# A helical minibinder against a Myxococcota phosphocholine cytidylyltransferase family protein

The surface covered by the binder consisted of a strand and the exposed loop that follows it, a neighbouring hydrophobic patch formed by two helices, and acidic side chains at the edge. It belonged to the target, a phosphocholine cytidylyltransferase family protein from Myxococcota. All structures and binding outcomes described here came from computational prediction, and none was measured.

Target sequence: MSTRVAVILVAGLGSRLSPLTDDRPKALVEVGGETILHRAVRQLRAHGVQRVVLATGYRGDAIERVVPELGVDVELVPNPLYASTQNSVSLALCRDAVGTEDFFKLDGDVIFDKEVLARLDRAATPLAVAIDRTRTVDAEAMKVIADGDRITAFGKGISLDESAGESIGIERISGAAGQSIFARLTEAFAQGLVDRYYEDHYGDLIREGKLSAQAVDVGDLPWTEVDDHQDLAVARTIVGVERGGR

Starting binder, 94 residues: MEMSVGEAFVFQFLKQLLFQIYEAYVKGDDEELSYYIDVIFSDRYINSLLRGFPDDVKEKVAELFREFFERVLDGDIDEEDVEEYIEEVEEILK

Structure prediction before any mutation:
């Protein structure tokens, strides 16, 4: 059964893409004639996603203005604390909008191949995480430790020697796993933990035996995050090749 | 009086929001203040954040923030006032 709901985290400022992000959130930066957000939603719709939850923040008004263009049922979930909280808070705020549905969770700054979504749906696990084992990881990468396909840890602080690869910021989450994840995110923030990545909480739940996560290899597929102008050039190359049919 | 996890989550969020607005005021950051006004006075924001709360709780929170912003914009706010608003938010959510 195909996943019908997606959450996209689109709160980010994108300061390293200035001046392109001086008047828009990072997700509205254009790559090859469409925004990162429009492309992501087009791919989600083509996969069968029927409803998208957008966790907004920086220039959420700009996100709202493009909603009619997205061609899907959209729920906006604003995080006015986006500048002082990490992405785990933005995700936590989506709990009621998601309900008990299976869903994809996407970072709002990733250019990815449509096959990523198909692979995640085929994994049939509580938490399926798209990872790239082929790229050289750096200190900023969200790294994983894995035993075969079973993820045992997440962290930017994982050493290069222990790393099994890099999470690309796209997961499929079963409704049951989602309930566990949202409960953890909610409890953490209620206790004042505002500076955690959502992946840190995945790691904690795995270590506690409360979540099972599978690494889904996507390193053979074109993808990139878009954090700076060098990344943007890579993204434009990926999209240019796709349109050429090459 | 103890809050549920859901009430505590919302309380922590509203508490931090009050502090961030006050900090923007102290810094004289008019752009940041305008952002908070635009987001918070949206009916969508209050309904989303307080999903599952009674309508009268939503109304009280919205009114509290309206009063708070009016005092901030008038320059009639100090740190003790912020603490009093935080206490009021806690009482509203209980």
């Amino acid at each position: 059964m195909s996943t019908r709901v997606a959450v996209i985290l689109v709160a980010g400022l994108g300061s390293r893409l200035s001046p392109l992000t001086d008047d828009r959130p990072k997700a509205l930066v254009e790559v090859g004639g469409e925004t990162i957000l429009h492309r992501a939603v087009r791919q989600l719709r083509a996969h069968g996603v029927q409803r998208v939850v957008l966790a907004t923040g920086y220039r959420g008004d700009a996100i709202e203005r493009v909603v009619p263009e997205l061609g899907v049922d959209v729920e906006l979930v604003p995080n006015p604390l986006y500048a002082s909280t990490q992405n785990s808070v933005s995700l936590a705020l989506c709990r009621d909008a998601v309900g008990t549905e299976d869903f994809f969770k996407l970072d709002g700054d990733v250019i990815f191949d449509k096959e990523v979504l198909a692979r995640l749906d085929r994994a049939a696990t509580p938490l399926a995480v798209a990872i790239d084992r082929t790229r050289t990881v750096d200190a900023e990468a969200m790294k994983v430790i894995a035993d075969g396909d079973r993820i045992t840890a997440f962290g930017k602080g994982i050493s290069l020697d222990e790393s099994a690869g890099e999470s690309i910021g796209i997961e499929r989450i079963s409704g049951a796993a989602g309930q566990s994840i949202f409960a953890r995110l909610t409890e953490a923030f209620a206790q004042g933990l505002v500076d955690r990545y959502y992946e840190d909480h995945y790691g904690d739940l795995i270590r506690e035996g409360k979540l099972s996560a599978q690494a889904v290899d996507v390193g053979d597929l074109p993808w990139t995050e878009v954090d700076d102008h060098q990344d943007l050039a890579v993204a434009r190359t990926i999209v240019g090749v796709e349109r050429g049919g090459r | 009086m103890e809050m549920s996890v859901g009430e505590a989550f919302v309380f922590q969020f509203l508490k931090q929001l009050l502090f961030q607005i006050y900090e923007a005021y102290v810094k004289g950051d008019d752009e940041e203040l305008s952002y908070y006004i635009d987001v918070i006075f949206s009916d969508r924001y209050i309904n989303s954040l307080l999903r599952g709360f009674p309508d009268d709780v939503k109304e009280k929170v919205a009114e509290l923030f309206r009063e708070f912003f009016e005092r901030v914009l008038d320059g009639d706010i100090d740190e003790e006032d912020v603490e009093e608003y935080i206490e009021e938010v806690e009482e509203i959510l209980k």

In the starting model, helix 1 of the binder ran from the target helix bearing Thr186 and Phe189, past Ala92 and Leu93, to the loop residues Pro80 and Leu81. Helices 2 and 3 of the binder also met Pro80, along with the target's Tyr82 and Pro78, respectively. Each step made one substitution in the binder and was compared with the parent, the best design up to that point.

## Helices 1 and 2 along the Pro80 loop and the hydrophobic patch

In step 1, Gln20Ser in helix 1 was predicted to be tolerated, with no clear gain or loss. Gln20 had rested against the target's Leu81, which the shorter serine only grazed, while the binder's Gln16 picked up a contact with the target's Phe189. The contact at position 20 therefore seemed dispensable. The starting design remained the parent.

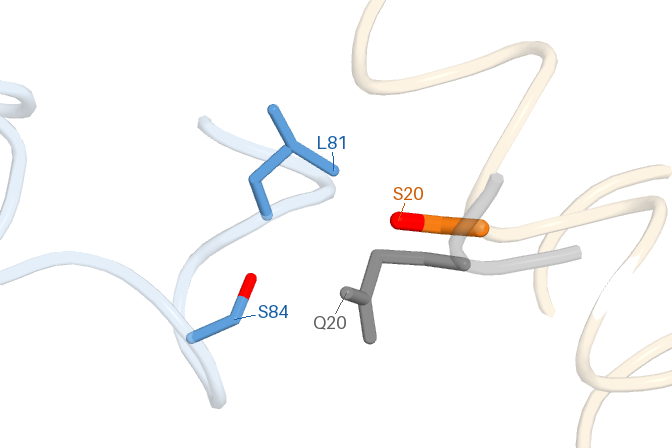
Gln20Ser near Leu81 and Ser84, with the old side chain in gray, the new one in orange and the target's residues in blue. Dashes in these pictures mark polar contacts in a single prediction; only those that persist from model to model count as bonds in the text.

Step 2, Phe9Ile, underperformed in silico and was dropped. Phe9, in helix 1, had lain against the target's Ala92, Leu93, Thr186 and Phe189, bridging the two helices of the patch. With isoleucine, the binder could not be placed reliably, so the new contacts were unknown. Isoleucine is hydrophobic too, which suggested that the reach or flat shape of the ring also mattered.

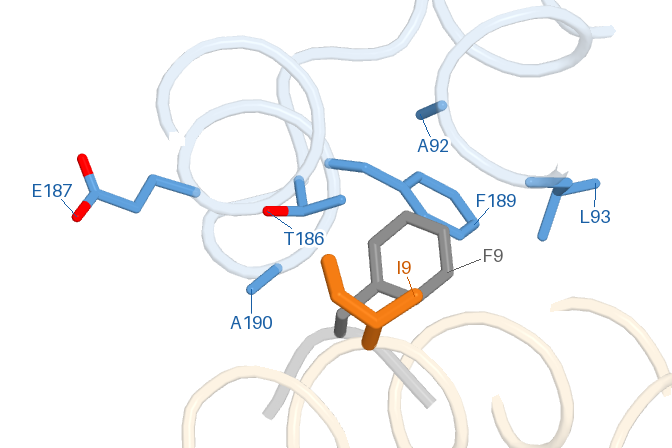
Phe9Ile with the target's Ala92, Leu93, Thr186 and Phe189.

Val39Thr, in step 3, left predicted affinity about the same. From helix 2, valine had touched the target's Pro80, and threonine kept that contact while also reaching Pro78. The two side chains have nearly the same branched shape, which probably explained why a hydroxyl could stand in for a methyl group. The parent kept valine.

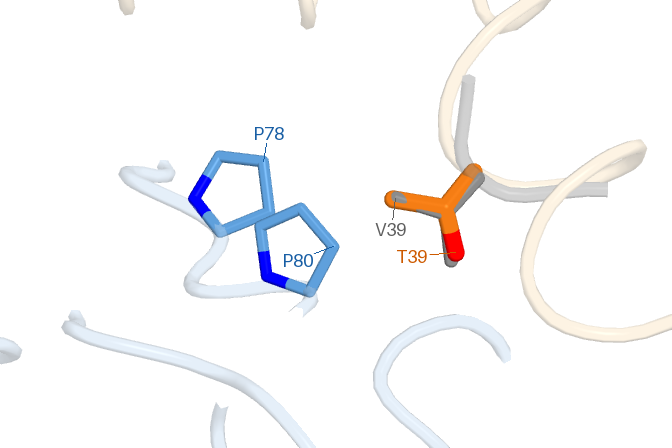
Val39Thr beside the target's Pro78 and Pro80.

Step 4 introduced Phe13Pro, which was predicted to destabilize the complex severely. Phe13 had sat in the middle of the interface, joining the target's Pro80 and Leu81 to Leu93 and Phe189. The variant gave no trustworthy binding geometry and was discarded. Proline lacks the backbone NH needed for helical hydrogen bonding, so it may have distorted helix 1 as well as removing a large nonpolar side chain.

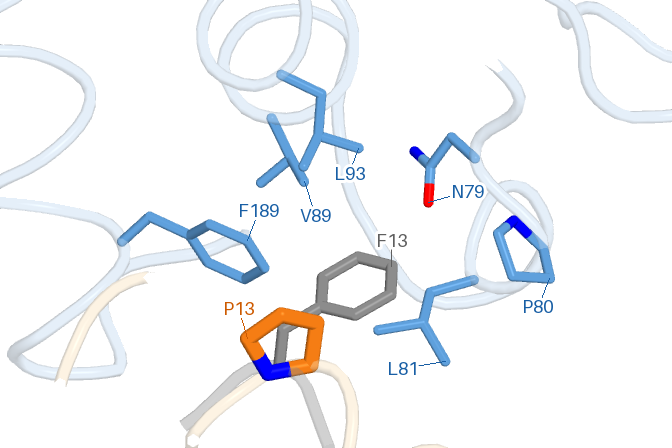
Phe13Pro with the target's Pro80, Leu81, Leu93 and Phe189.

With Phe13Met in step 5, predicted affinity increased greatly. Methionine touched the same target residues as phenylalanine had: Pro80, Leu81, Leu93 and Phe189. The binder's Gln12 gained a hydrogen bond to the backbone of the target's Ala190. Meanwhile, the binder's Gln20 lost its contact with Leu81, and its Arg51 lost both a salt bridge to Glu75 and a contact with Asp96. The unchanged partners at position 13 did not explain the gain, but a slim, flexible chain may have fitted between them better than a rigid ring and let the helix settle. This variant became the parent.

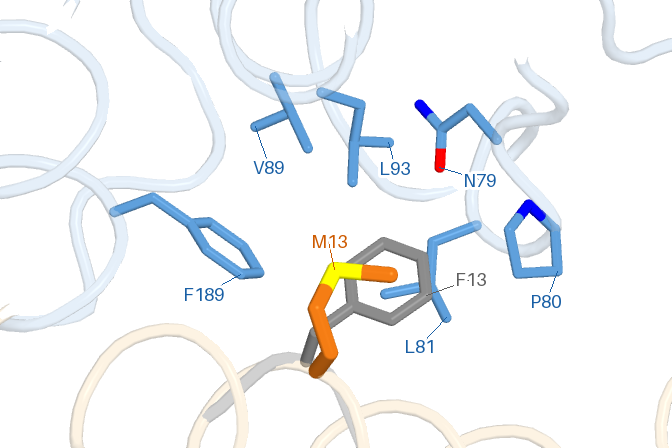
Phe13Met among the target's Pro80, Leu81, Leu93 and Phe189.

Leu17His, in step 6, was expected to reduce affinity sharply. One helical turn beyond Met13, both leucine and histidine contacted the target's Pro80 and Leu81. The binder's Tyr35 lost the hydrogen bond it made to the Pro80 backbone in the parent, and Gln20 gained one to that same residue. A polar imidazole was probably a poor match for these nonpolar side chains, even though it reached them. Leucine was retained.

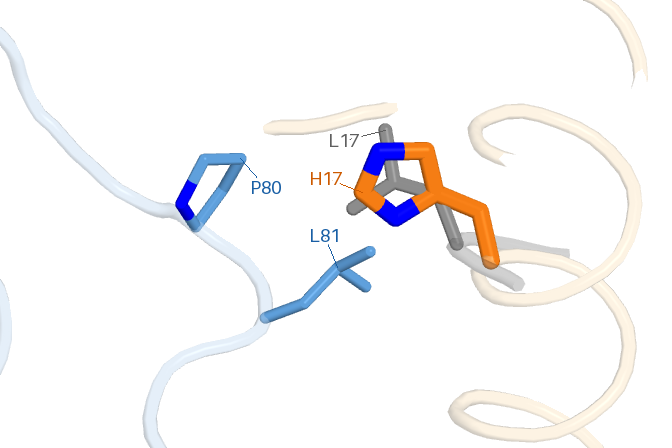
Leu17His against the target's Pro80 and Leu81.

Step 7, Gln16Met, performed about as well as the parent in silico. In helix 1, Gln16 had touched the target's Leu81, and methionine extended the contact to Phe189 and Val194. The binder's Arg51 regained Glu75 and Asp96, but the hydrogen bonds from Gln12 and Tyr35 to the target backbone disappeared. The added nonpolar contact may have offset those losses. With no net benefit, the substitution was not carried forward.

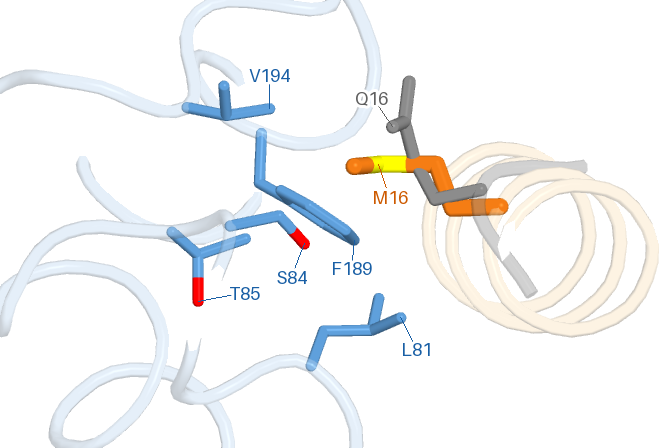
Gln16Met with the target's Leu81, Phe189 and Val194.

## Position 12 and the end of the Phe189 helix

In step 8, Gln12Leu was predicted to be highly damaging. The parent's Gln12, in helix 1, lay against the target's Phe189 and hydrogen bonded to the backbone of Ala190. With leucine, the binder adopted a different pose, in which residue 12 only brushed Leu81. Carbonyl groups at the end of a helix often lack hydrogen-bond partners, and leucine could not supply one, which may have contributed to the shift. The parent was unchanged.

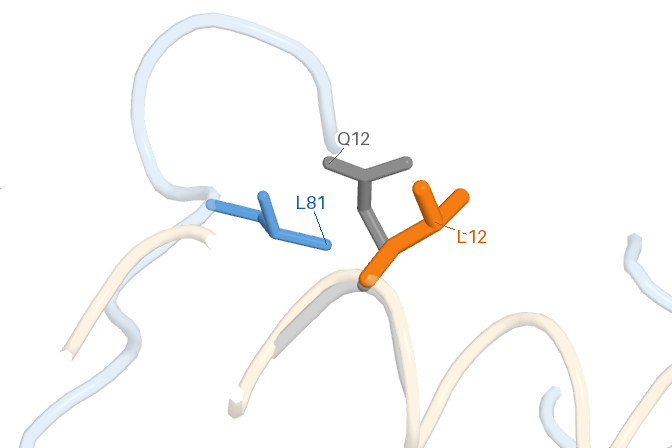
Gln12Leu near the target's Leu81, with the old binder laid onto the new pose.

Predicted affinity also decreased steeply with Gln12Arg in step 9. Arginine touched the target's Phe189, Ala190 and Gly192, and its hydrogen bond went to the backbone of Phe189 instead of Ala190. The binder's Arg51 again met Glu75 and Asp96. These plentiful contacts did not account for the loss, though the longer, charged side chain may have been harder to accommodate than a neutral amide. Arginine was not kept.

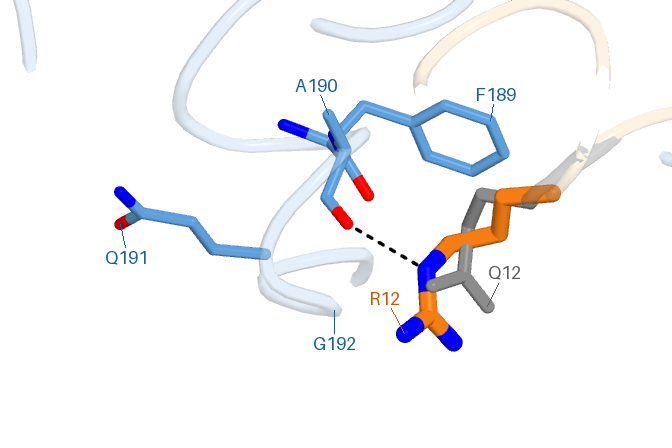
Gln12Arg beside the target's Phe189, Ala190 and Gly192.

Step 10, Gln12Trp, fell far below the parent in silico and was set aside. In place of glutamine's arrangement against the target's Phe189 and Ala190, the prediction offered no dependable placement of the binder. The bulky indole may have been too large for this spot, but there were no reliable contacts to check that against.

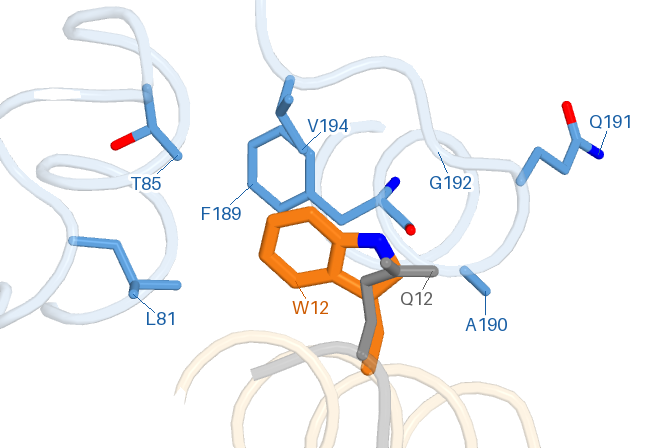
Gln12Trp with the target's Phe189, Ala190, Gln191 and Gly192.

## Helix 3 and the Phe189 face of helix 1

Tyr45Phe, in step 11, was predicted to be neutral. In helix 3, both rings lay against the target's Pro78 and Pro80, so the tyrosine hydroxyl appeared to add little. The binder's Arg44 gained a contact with Leu76, Arg51 recovered Glu75 and Asp96, and Gln12 lost its hydrogen bond to Ala190. As in step 7, that bond vanished without a net penalty, so it was unlikely to be the whole reason for glutamine's advantage. The parent stayed as it was.

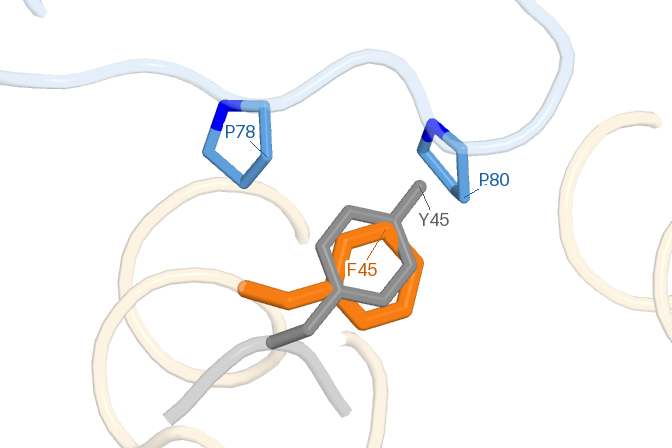
Tyr45Phe against the target's Pro78 and Pro80.

In step 12, Phe9Lys was predicted to destabilize the complex greatly and was rejected. Phenylalanine had covered the target's Ala92, Leu93, Thr186 and Phe189, whereas the lysine variant had no well-defined position on the target. Burying a charge in this largely nonpolar patch would be costly. That could explain why lysine fared worse than isoleucine had against its own parent, although both lacked the ring.

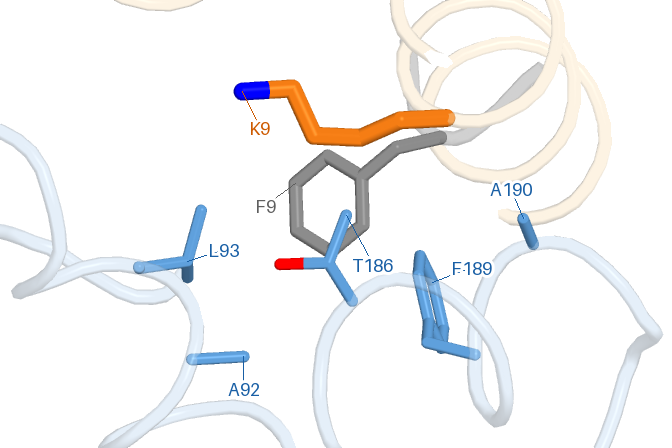
Phe9Lys near the target's Ala92, Leu93, Thr186 and Phe189, with the variant laid onto the earlier design's pose.

Gln12Ser, in step 13, was expected to reduce affinity by a wide margin. Serine touched the target's Phe189 and Ala190 but made no hydrogen bond to the backbone, and the return of the binder's Arg51 to Glu75 and Asp96 did not compensate. Taken with leucine, arginine and tryptophan, this suggested that the site favored glutamine's combination of length, modest bulk and neutral polarity. Gln12 stayed.

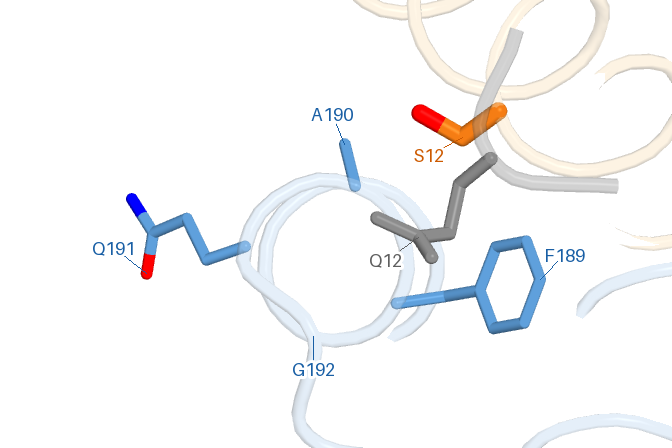
Gln12Ser beside the target's Phe189 and Ala190.

Step 14, Tyr45His, outperformed the parent in silico. Histidine kept tyrosine's contacts with the target's Pro78 and Pro80. In helix 1 of the binder, Gln16 gained a contact with Val194 and Leu17 lost its contact with Pro80. All the rings tried at position 45 met the same prolines, so the contacts left the gain unexplained, though the smaller imidazole may have allowed the binder to seat a little differently. This variant became the parent, carrying Met13 and His45.

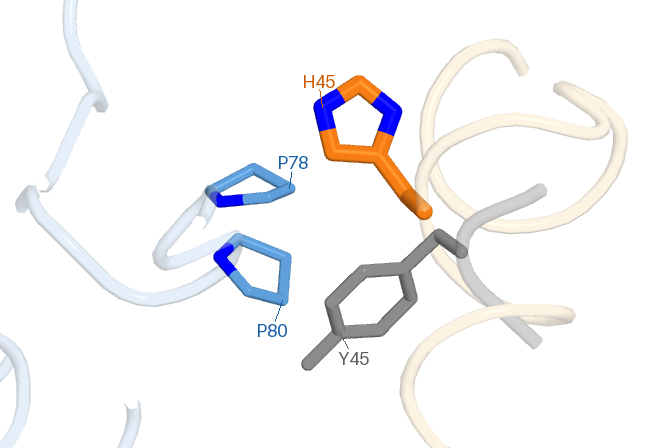
Tyr45His against the target's Pro78 and Pro80.

## The flanks at Tyr82 and Thr186

In step 15, Tyr35Phe was predicted to be damaging. From helix 2, Tyr35 had contacted the target's Pro80 and Tyr82 and hydrogen bonded to the Pro80 backbone. Phenylalanine kept only the Tyr82 contact. The hydroxyl thus appeared to tether the ring to the loop, although step 7 had shown that losing this bond need not lower predicted affinity in every setting. Tyrosine was retained.

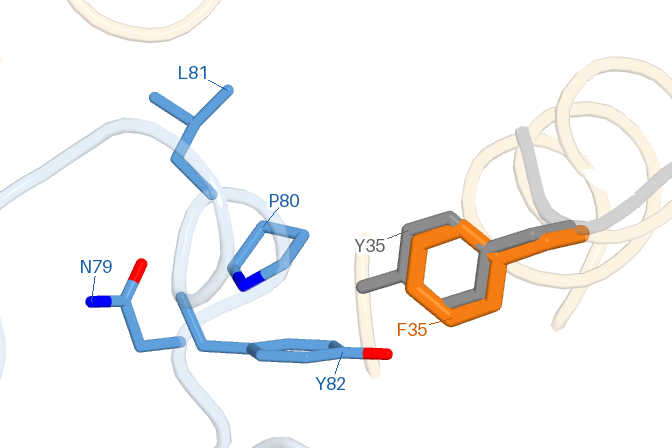
Tyr35Phe with the target's Pro80 and Tyr82.

Val5Arg, in step 16, lowered predicted affinity. Near the start of helix 1, valine had nestled against the target's Thr186 and Glu187. Arginine formed no lasting contact with the target, despite the nearby acidic side chain, and a new contact between the binder's Gln12 and Ala190 did not make up for it. A compact side chain seemed to suit this spot better than a long, mobile one. The parent kept Val5.

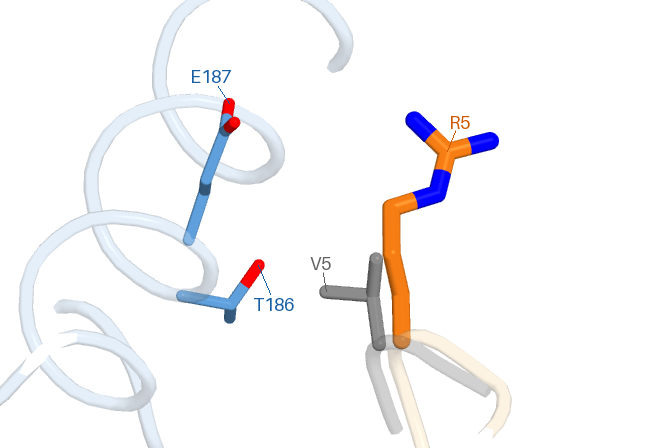
Val5Arg near the target's Thr186 and Glu187.

## The assembled interface

The best design was the one from step 14, which differed from the start by Phe13Met and Tyr45His. It far outperformed the starting binder in silico, and its interface was predicted with confidence.

Best binder sequence: MEMSVGEAFVFQMLKQLLFQIYEAYVKGDDEELSYYIDVIFSDRHINSLLRGFPDDVKEKVAELFREFFERVLDGDIDEEDVEEYIEEVEEILK

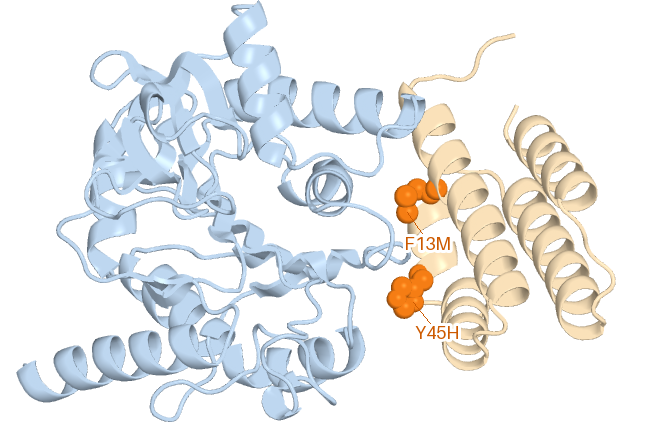
The whole final complex, with the target in pale blue, the binder in pale orange and the side chains that differ from the start as orange spheres.

## What the target wants from a binder

The predictions favored a binder whose helix 1 laid nonpolar side chains across the patch and the loop. These were a compact Val5 against the target's Thr186 and Glu187, an aromatic Phe9 over Ala92, Leu93 and Phe189, a flexible Met13 between Leu81 and Phe189, and Leu17 against Leu81. At position 12, beside the target's Ala190 backbone, glutamine was strongly preferred to every alternative tried.

Around the target's Pro80, the predictions favored Tyr35 with its hydroxyl, and histidine over the larger rings at position 45. Binder positions 16, 20 and 39 each accepted the one alternative tried. The binder's Arg44 formed a salt bridge with the target's Glu64 in both the starting and best designs, but its contribution was not tested. The salt bridge from Arg51 came and went without tracking the outcome.

The models argued against proline at position 13, isoleucine or lysine at 9, histidine at 17 and arginine at 5. Additional contacts alone did not ensure higher predicted affinity. Both retained substitutions kept their existing target partners and met them with a smaller side chain.